# Designing a minibinder against ATP synthase subunit epsilon

The target was the epsilon subunit of the F0F1 ATP synthase from Nitrosophilus.

Target sequence: MKSLFDLIIISPTKKLIIKDIEFFRGEDESGTFGILAHHIEFLTILTRSIGIIKKDGKEQYIALNKGILRFNDNKLFITTREFIISDKLEMLKDIIDKKFKKIEEQEKVFRHNIQKLEKEFIKKVIKMEKELE

Starting binder, 64 residues: NEDDKDYTEEELEFLREMVKNMPDPQVKEYLETLLASGVKTKRTIKEHFDRAAIALAKKAAEQQ

Folding the sequences together gives this model.
């Protein structure tokens, strides 16, 4: 009888659910770590890195452009800026080095307008803090 | 630095209400999951909100 858990991954553009995985291996600031079924509650910040998912005796790789990992109730939740899954580790190494950098460069064009929206959002939050005093 | 501080629970509830009414269902679920994660750090939350805003802007540009 295998001890298994579910993986739920979400980004702004897509969501993926992988049921009945055997383990997950990821990377945070402290280094690599592993998650097995019935792991204690755990919360960490994922680096720009490649994780490993094992299901049905096979390993797949996941490129993660940073994220938040939370384990509770025998489910693993990953909230990430972007993810790509592949059987081919070398393809994902190339994606980390090239695609994630390229996307970041392309998005600089939109940052000026996004900074304005962010400032309006933060002003609203600060105004709420002052009203509660 | 102010961004290294946590949002208060009242501030987090305000953020949850703002996300509740977002029209894009994928971005809405992403931000709801973020706010349910237990992470409260302003820097981290703002970075994920920035990514969501960029994704929405790209989506709008592609539909033009």

Every structure and outcome below is a computed prediction, plausible but never checked by experiment.

## 1. D to M at position 50

For D to M at position 50, predicted binding held steady, and the starting design remained the reference. In the binder's third helix, D50 had sat near the target's E118, another negative charge. Methionine removed that pairing, but the candidate had no reliable modelled pose, so its contacts could not explain the result.

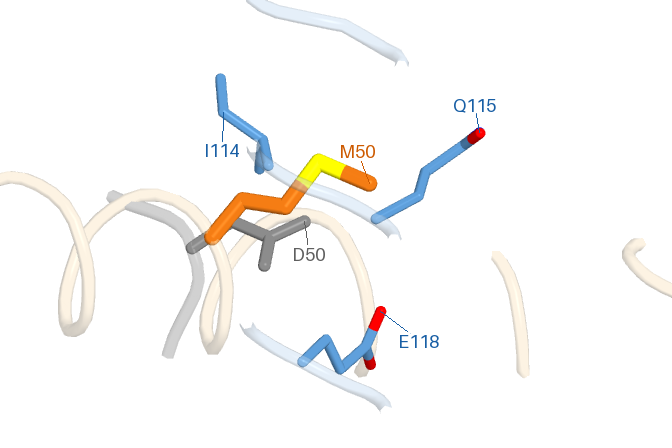
D to M at position 50 near the target's I114, Q115 and E118, with the old side chain gray, the new one orange and target residues blue. Only one of the repeated predictions is pictured each time, with dashes for its possible hydrogen bonds; only those that persist from model to model count as bonds in the text.

## 2. K to L at position 58

The binder with K to L at position 58 was expected to bind far more avidly and became the reference. In helix 3, lysine had formed a salt bridge with the target's E107, whereas leucine found no lasting partner. The benefit may have been indirect: the binder's I54 gained packing against target F110, and its D50 and R51 no longer sat near like charges.

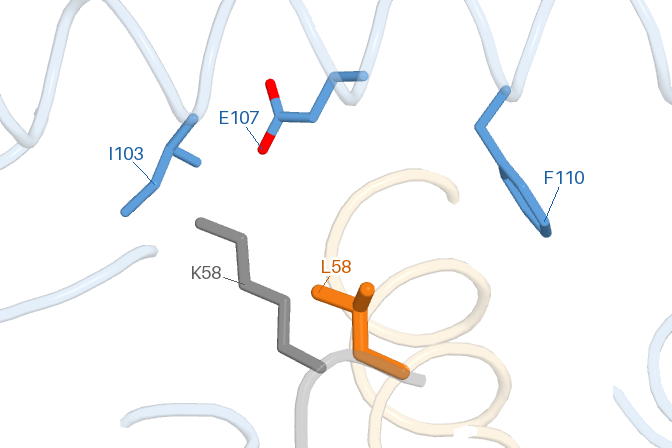
K to L at position 58, with the target's I103, E107 and F110.

## 3. D to M at position 50 and R to W at position 51

With D to M at position 50 and R to W at position 51, predicted binding was better, and both mutations were carried forward. In the reference, D50 had paired with the target's R111, while R51 had bridged to target E82 and E107 and hydrogen-bonded to the backbone of R81. Methionine made no persistent contact, and tryptophan lay against R81, whose long side chain suits a flat ring. Methionine's earlier neutral result hinted that tryptophan mattered more, but that test had used a different background.

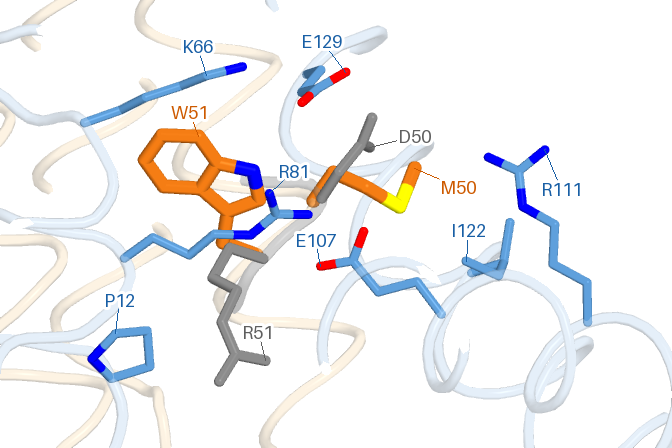
R to W at position 51 and D to M at position 50, with target residues including P12, K66, R81, E107 and R111.

## 4. A to V at position 57 and A to H at position 60

Together, A to V at position 57 and A to H at position 60 left predicted binding as it was, and neither was kept. Late in helix 3, A57 had rested on the target's F110, while valine only grazed target L117. Position 60 stayed clear of the target with either residue, so the added bulk apparently found little to fill.

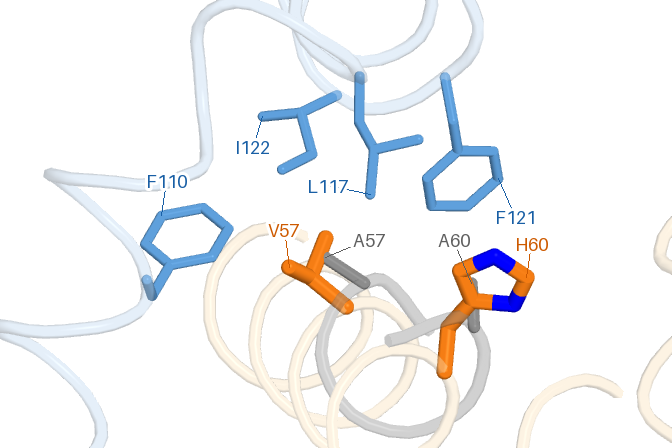
A to V at position 57 and A to H at position 60, with the target's F110, L117, F121 and I122.

## 5. L to H at position 56

Given L to H at position 56, the candidate was expected to fall short of the reference in binding, and it was dropped. Leucine in helix 3 had packed against the target's F121, a contact histidine did not maintain. The more polar ring was probably a poorer partner for that hydrophobic side chain.

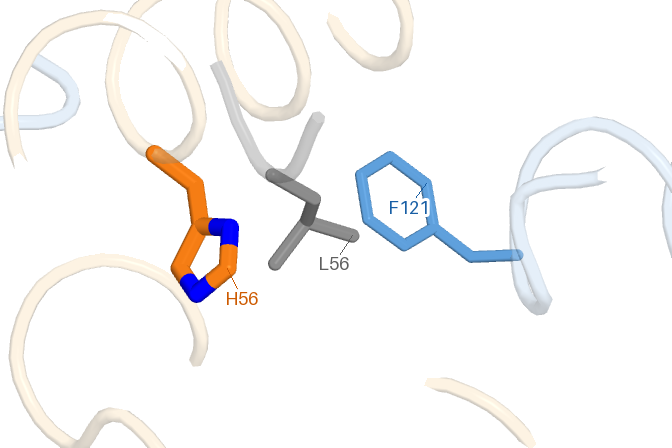
L to H at position 56, with the target's F121.

## 6. Q to E at position 26

The candidate with Q to E at position 26 had far weaker predicted binding than the reference and was rejected. In helix 2, glutamine had hydrogen-bonded to the backbone of the target's S11 and K14 and packed against T13 and K14. Glutamate merely brushed this region. The two side chains are nearly the same shape, but an amide can both donate and accept hydrogen bonds, while a carboxylate only accepts. The missing donor, and the cost of placing a charge against backbone, likely explained the loss.

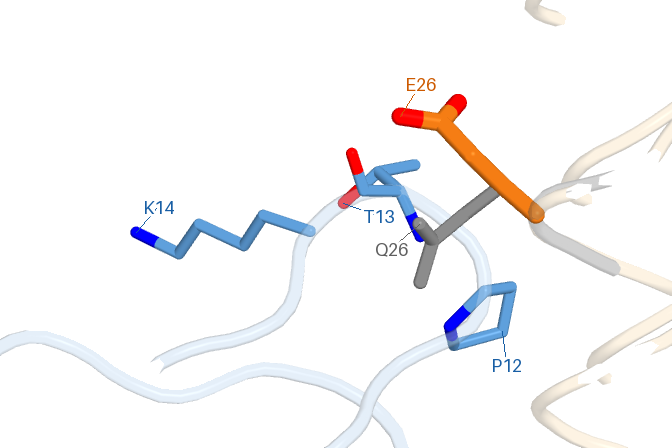
Q to E at position 26, with the old binder laid onto the new pose and the target's P12, T13 and K14.

## 7. E to Q at position 29 and A to E at position 60

For E to Q at position 29 with A to E at position 60, predicted binding was lower, and the reference stood. Glutamine in helix 2 preserved the packing on the target's I10 and K15 but gave up the salt bridge to K15. Position 60 again had no stable contact. The lost charge pair was a plausible cause, though neither mutation was tested alone, and helix 3 also lost packing on target F121 and V125.

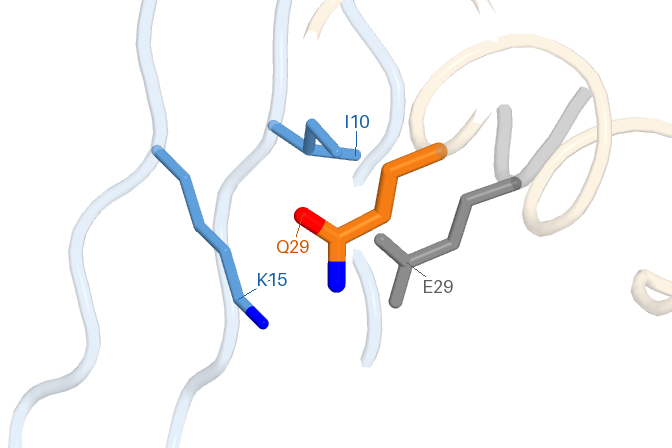
E to Q at position 29, with the target's I10 and K15.

## 8. L to K at position 58

The binder with L to K at position 58 was expected to bind more avidly and became the reference, undoing the mutation from candidate 2. Leucine had by then settled against the target's F110, while the restored lysine had no regular partner. Elsewhere, the binder's T33 and H48 gained packing on target T79, and its M50 reached target I114. Since the swap had helped in each direction, its effect probably depended on the surroundings, which now included M50 and W51.

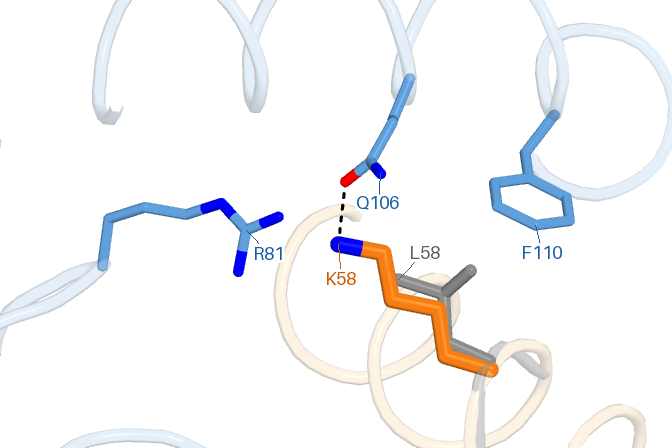
L to K at position 58, with the old binder laid onto the new pose and the target's R81, Q106 and F110.

## 9. W to E at position 51

With W to E at position 51, predicted binding was far worse, so tryptophan stayed. In the reference its ring had covered the target's K66, T80 and R81. Glutamate touched target P12 and formed a salt bridge with R81, but left K66 and T80, and the binder's T33 and H48 slipped off target T79. A complementary charge apparently could not replace broad packing.

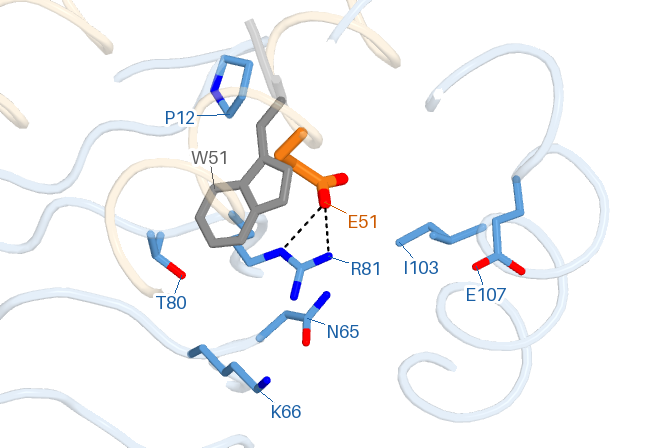
W to E at position 51, with target residues including P12, K66, T80 and R81.

## 10. F to R at position 14

Changing F to R at position 14 made no real difference to predicted binding, and the reference was retained. Phenylalanine in helix 1 had packed on the target's M128, while arginine made no sustained contact. The binder's L15 took over M128 and its M18 met target K124, which may have compensated.

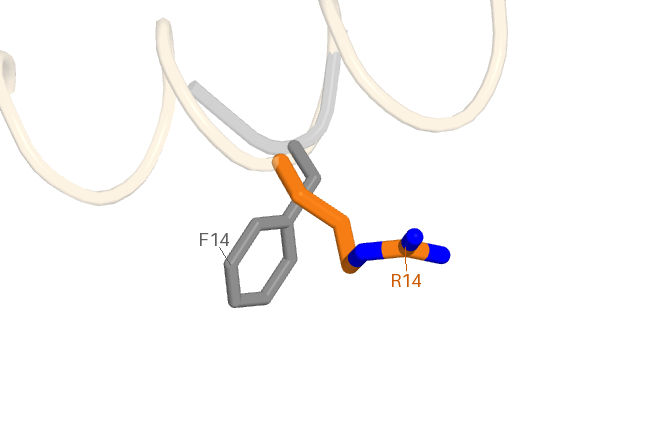
F to R at position 14, with the old binder laid onto the new pose and no target residue near enough to draw.

## 11. L to N at position 15

Given L to N at position 15, the candidate was expected to roughly equal the reference in binding and was not adopted. Leucine in helix 1 had lacked a consistent target contact, whereas asparagine touched the target's I122 in a shifted pose. The binder's A53 gained packing and its M50 lost some, so the rearrangement seemed to be an even trade.

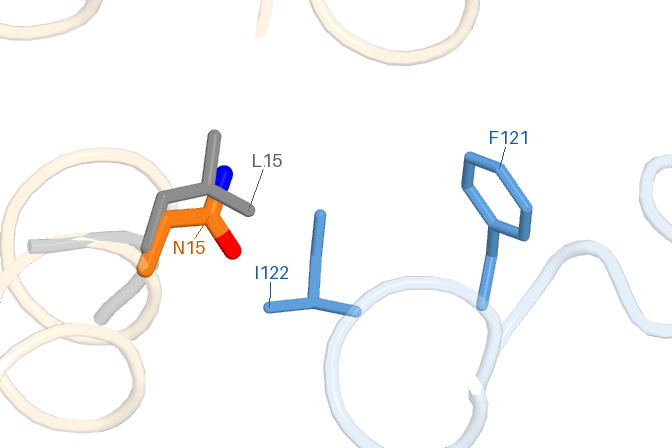
L to N at position 15, with the target's F121 and I122.

## 12. E to L at position 11 and A to L at position 36

The candidate with E to L at position 11 and A to L at position 36 had far weaker predicted binding and was discarded. In helix 1, leucine relieved a like-charge pairing with the target's E129 and packed on M128, E129 and L132. In helix 2, A36 had just skimmed target R70, and its replacement held no contact. These local changes did not explain the drop. Packing lost on target L43, T79 and I114 may have contributed, but neither mutation could be singled out.

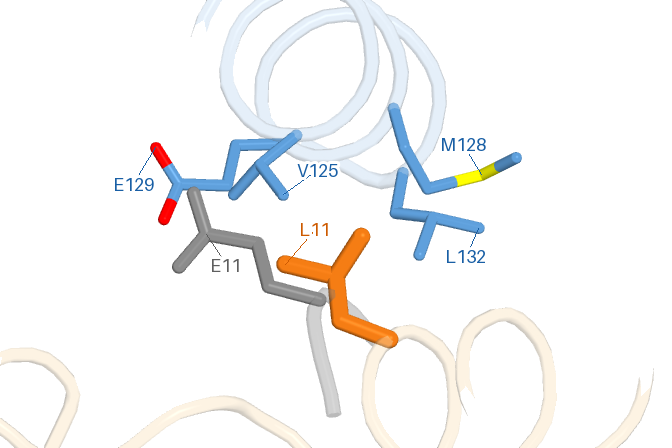
E to L at position 11, with the target's V125, M128, E129 and L132.

## 13. W to M at position 51

For W to M at position 51, predicted binding was far lower, and the reference was unchanged. Methionine touched the target's R81 and I103 but abandoned K66 and T80. As with glutamate, the binder's T33 and H48 lost target T79. Hydrophobicity alone thus seemed insufficient, suggesting that the site favored tryptophan's broad, rigid ring.

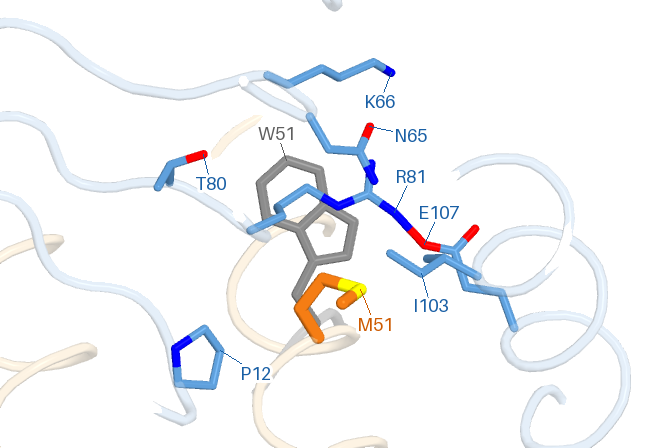
W to M at position 51, with target residues including K66, T80, R81 and I103.

## 14. Y to F at position 30 and T to S at position 44

The binder with Y to F at position 30 and T to S at position 44 was expected to bind more avidly and became the reference. Phenylalanine in helix 2 kept tyrosine's packing on the target's I10, S11, P12 and T79, and serine in helix 3 kept threonine's on I68. The binder's T33 newly reached target F77, and its L34 reached I68. Trimming a hydroxyl and a methyl group may have allowed a closer fit, although their separate effects were unknown.

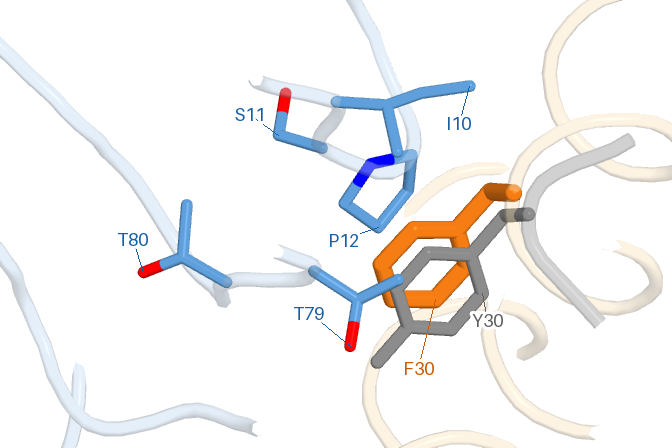
Y to F at position 30, with the target's I10, S11, P12, T79 and T80.

## 15. L to K at position 34

With L to K at position 34, predicted binding was far worse, and leucine was kept. Both residues packed on the target's I68 from helix 2, but with lysine the binder's T33, S37 and S44 lost their contacts with target F77, R70 and I68, respectively. A charge beside this hydrophobic patch probably unsettled the surrounding packing.

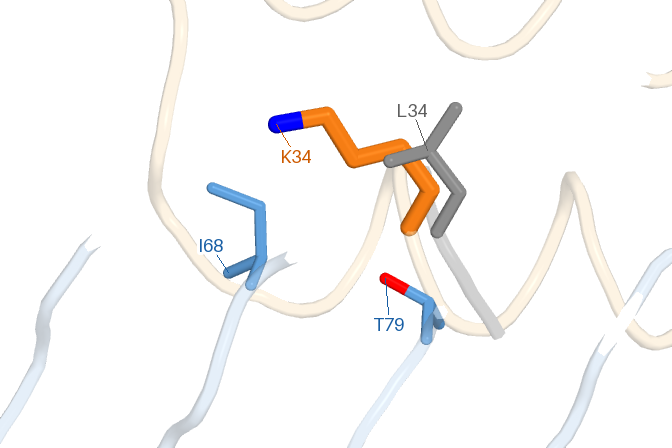
L to K at position 34, with the target's I68 and T79.

## 16. V to A at position 39 and K to H at position 46

Combining V to A at position 39 with K to H at position 46 weakened predicted binding, and neither was carried forward. In the loop before helix 3, alanine still touched the target's I68, though with a smaller side chain. Within that helix, K46 had formed a salt bridge with target E118, while histidine lay against K119 instead. Reduced packing, the lost bridge or both could have been responsible.

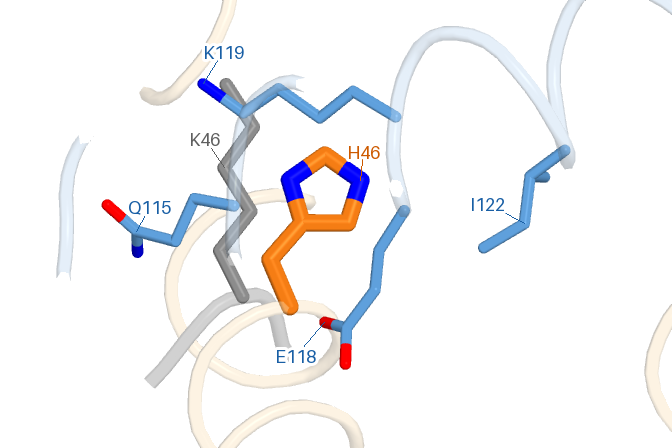
K to H at position 46, with the target's Q115, E118, K119 and I122.

## The best design and what the target wants

Candidate 14 was best overall, with a confidently modelled interface and far better predicted binding than the start. It carried Y to F at position 30, T to S at position 44, D to M at position 50 and R to W at position 51.

Final binder: NEDDKDYTEEELEFLREMVKNMPDPQVKEFLETLLASGVKTKRSIKEHFMWAAIALAKKAAEQQ

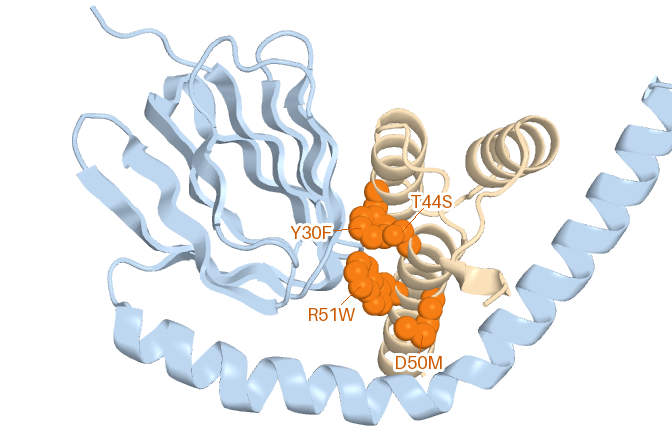
The final complex, with the target pale blue, the binder pale orange and side chains that differ from the start as orange spheres.

The predictions favored a binder anchored on the target's strands and adjoining loops. The clearest preferences were an amide at binder position 26 for the backbone of target S11 and K14, tryptophan at 51 across target K66, T80 and R81, and leucine at 34 against target I68. An aromatic ring at 30 covered target I10 to P12 and T79. Paired mutations gave more tentative support to an acid at 29 facing target K15, lysine at 46 facing target E118, and valine at 39.

Along the target's helical surface, leucine was favored over histidine at binder position 56, although its contact with target F121 was absent from the final model. Binder positions 14 and 15 each tolerated a polar replacement, and the preference at 58 depended on context.

Above all, the predictions argued against a charge at binder position 26 or 34 and against trading the ring at 51 for a slimmer side chain, even one offering a salt bridge.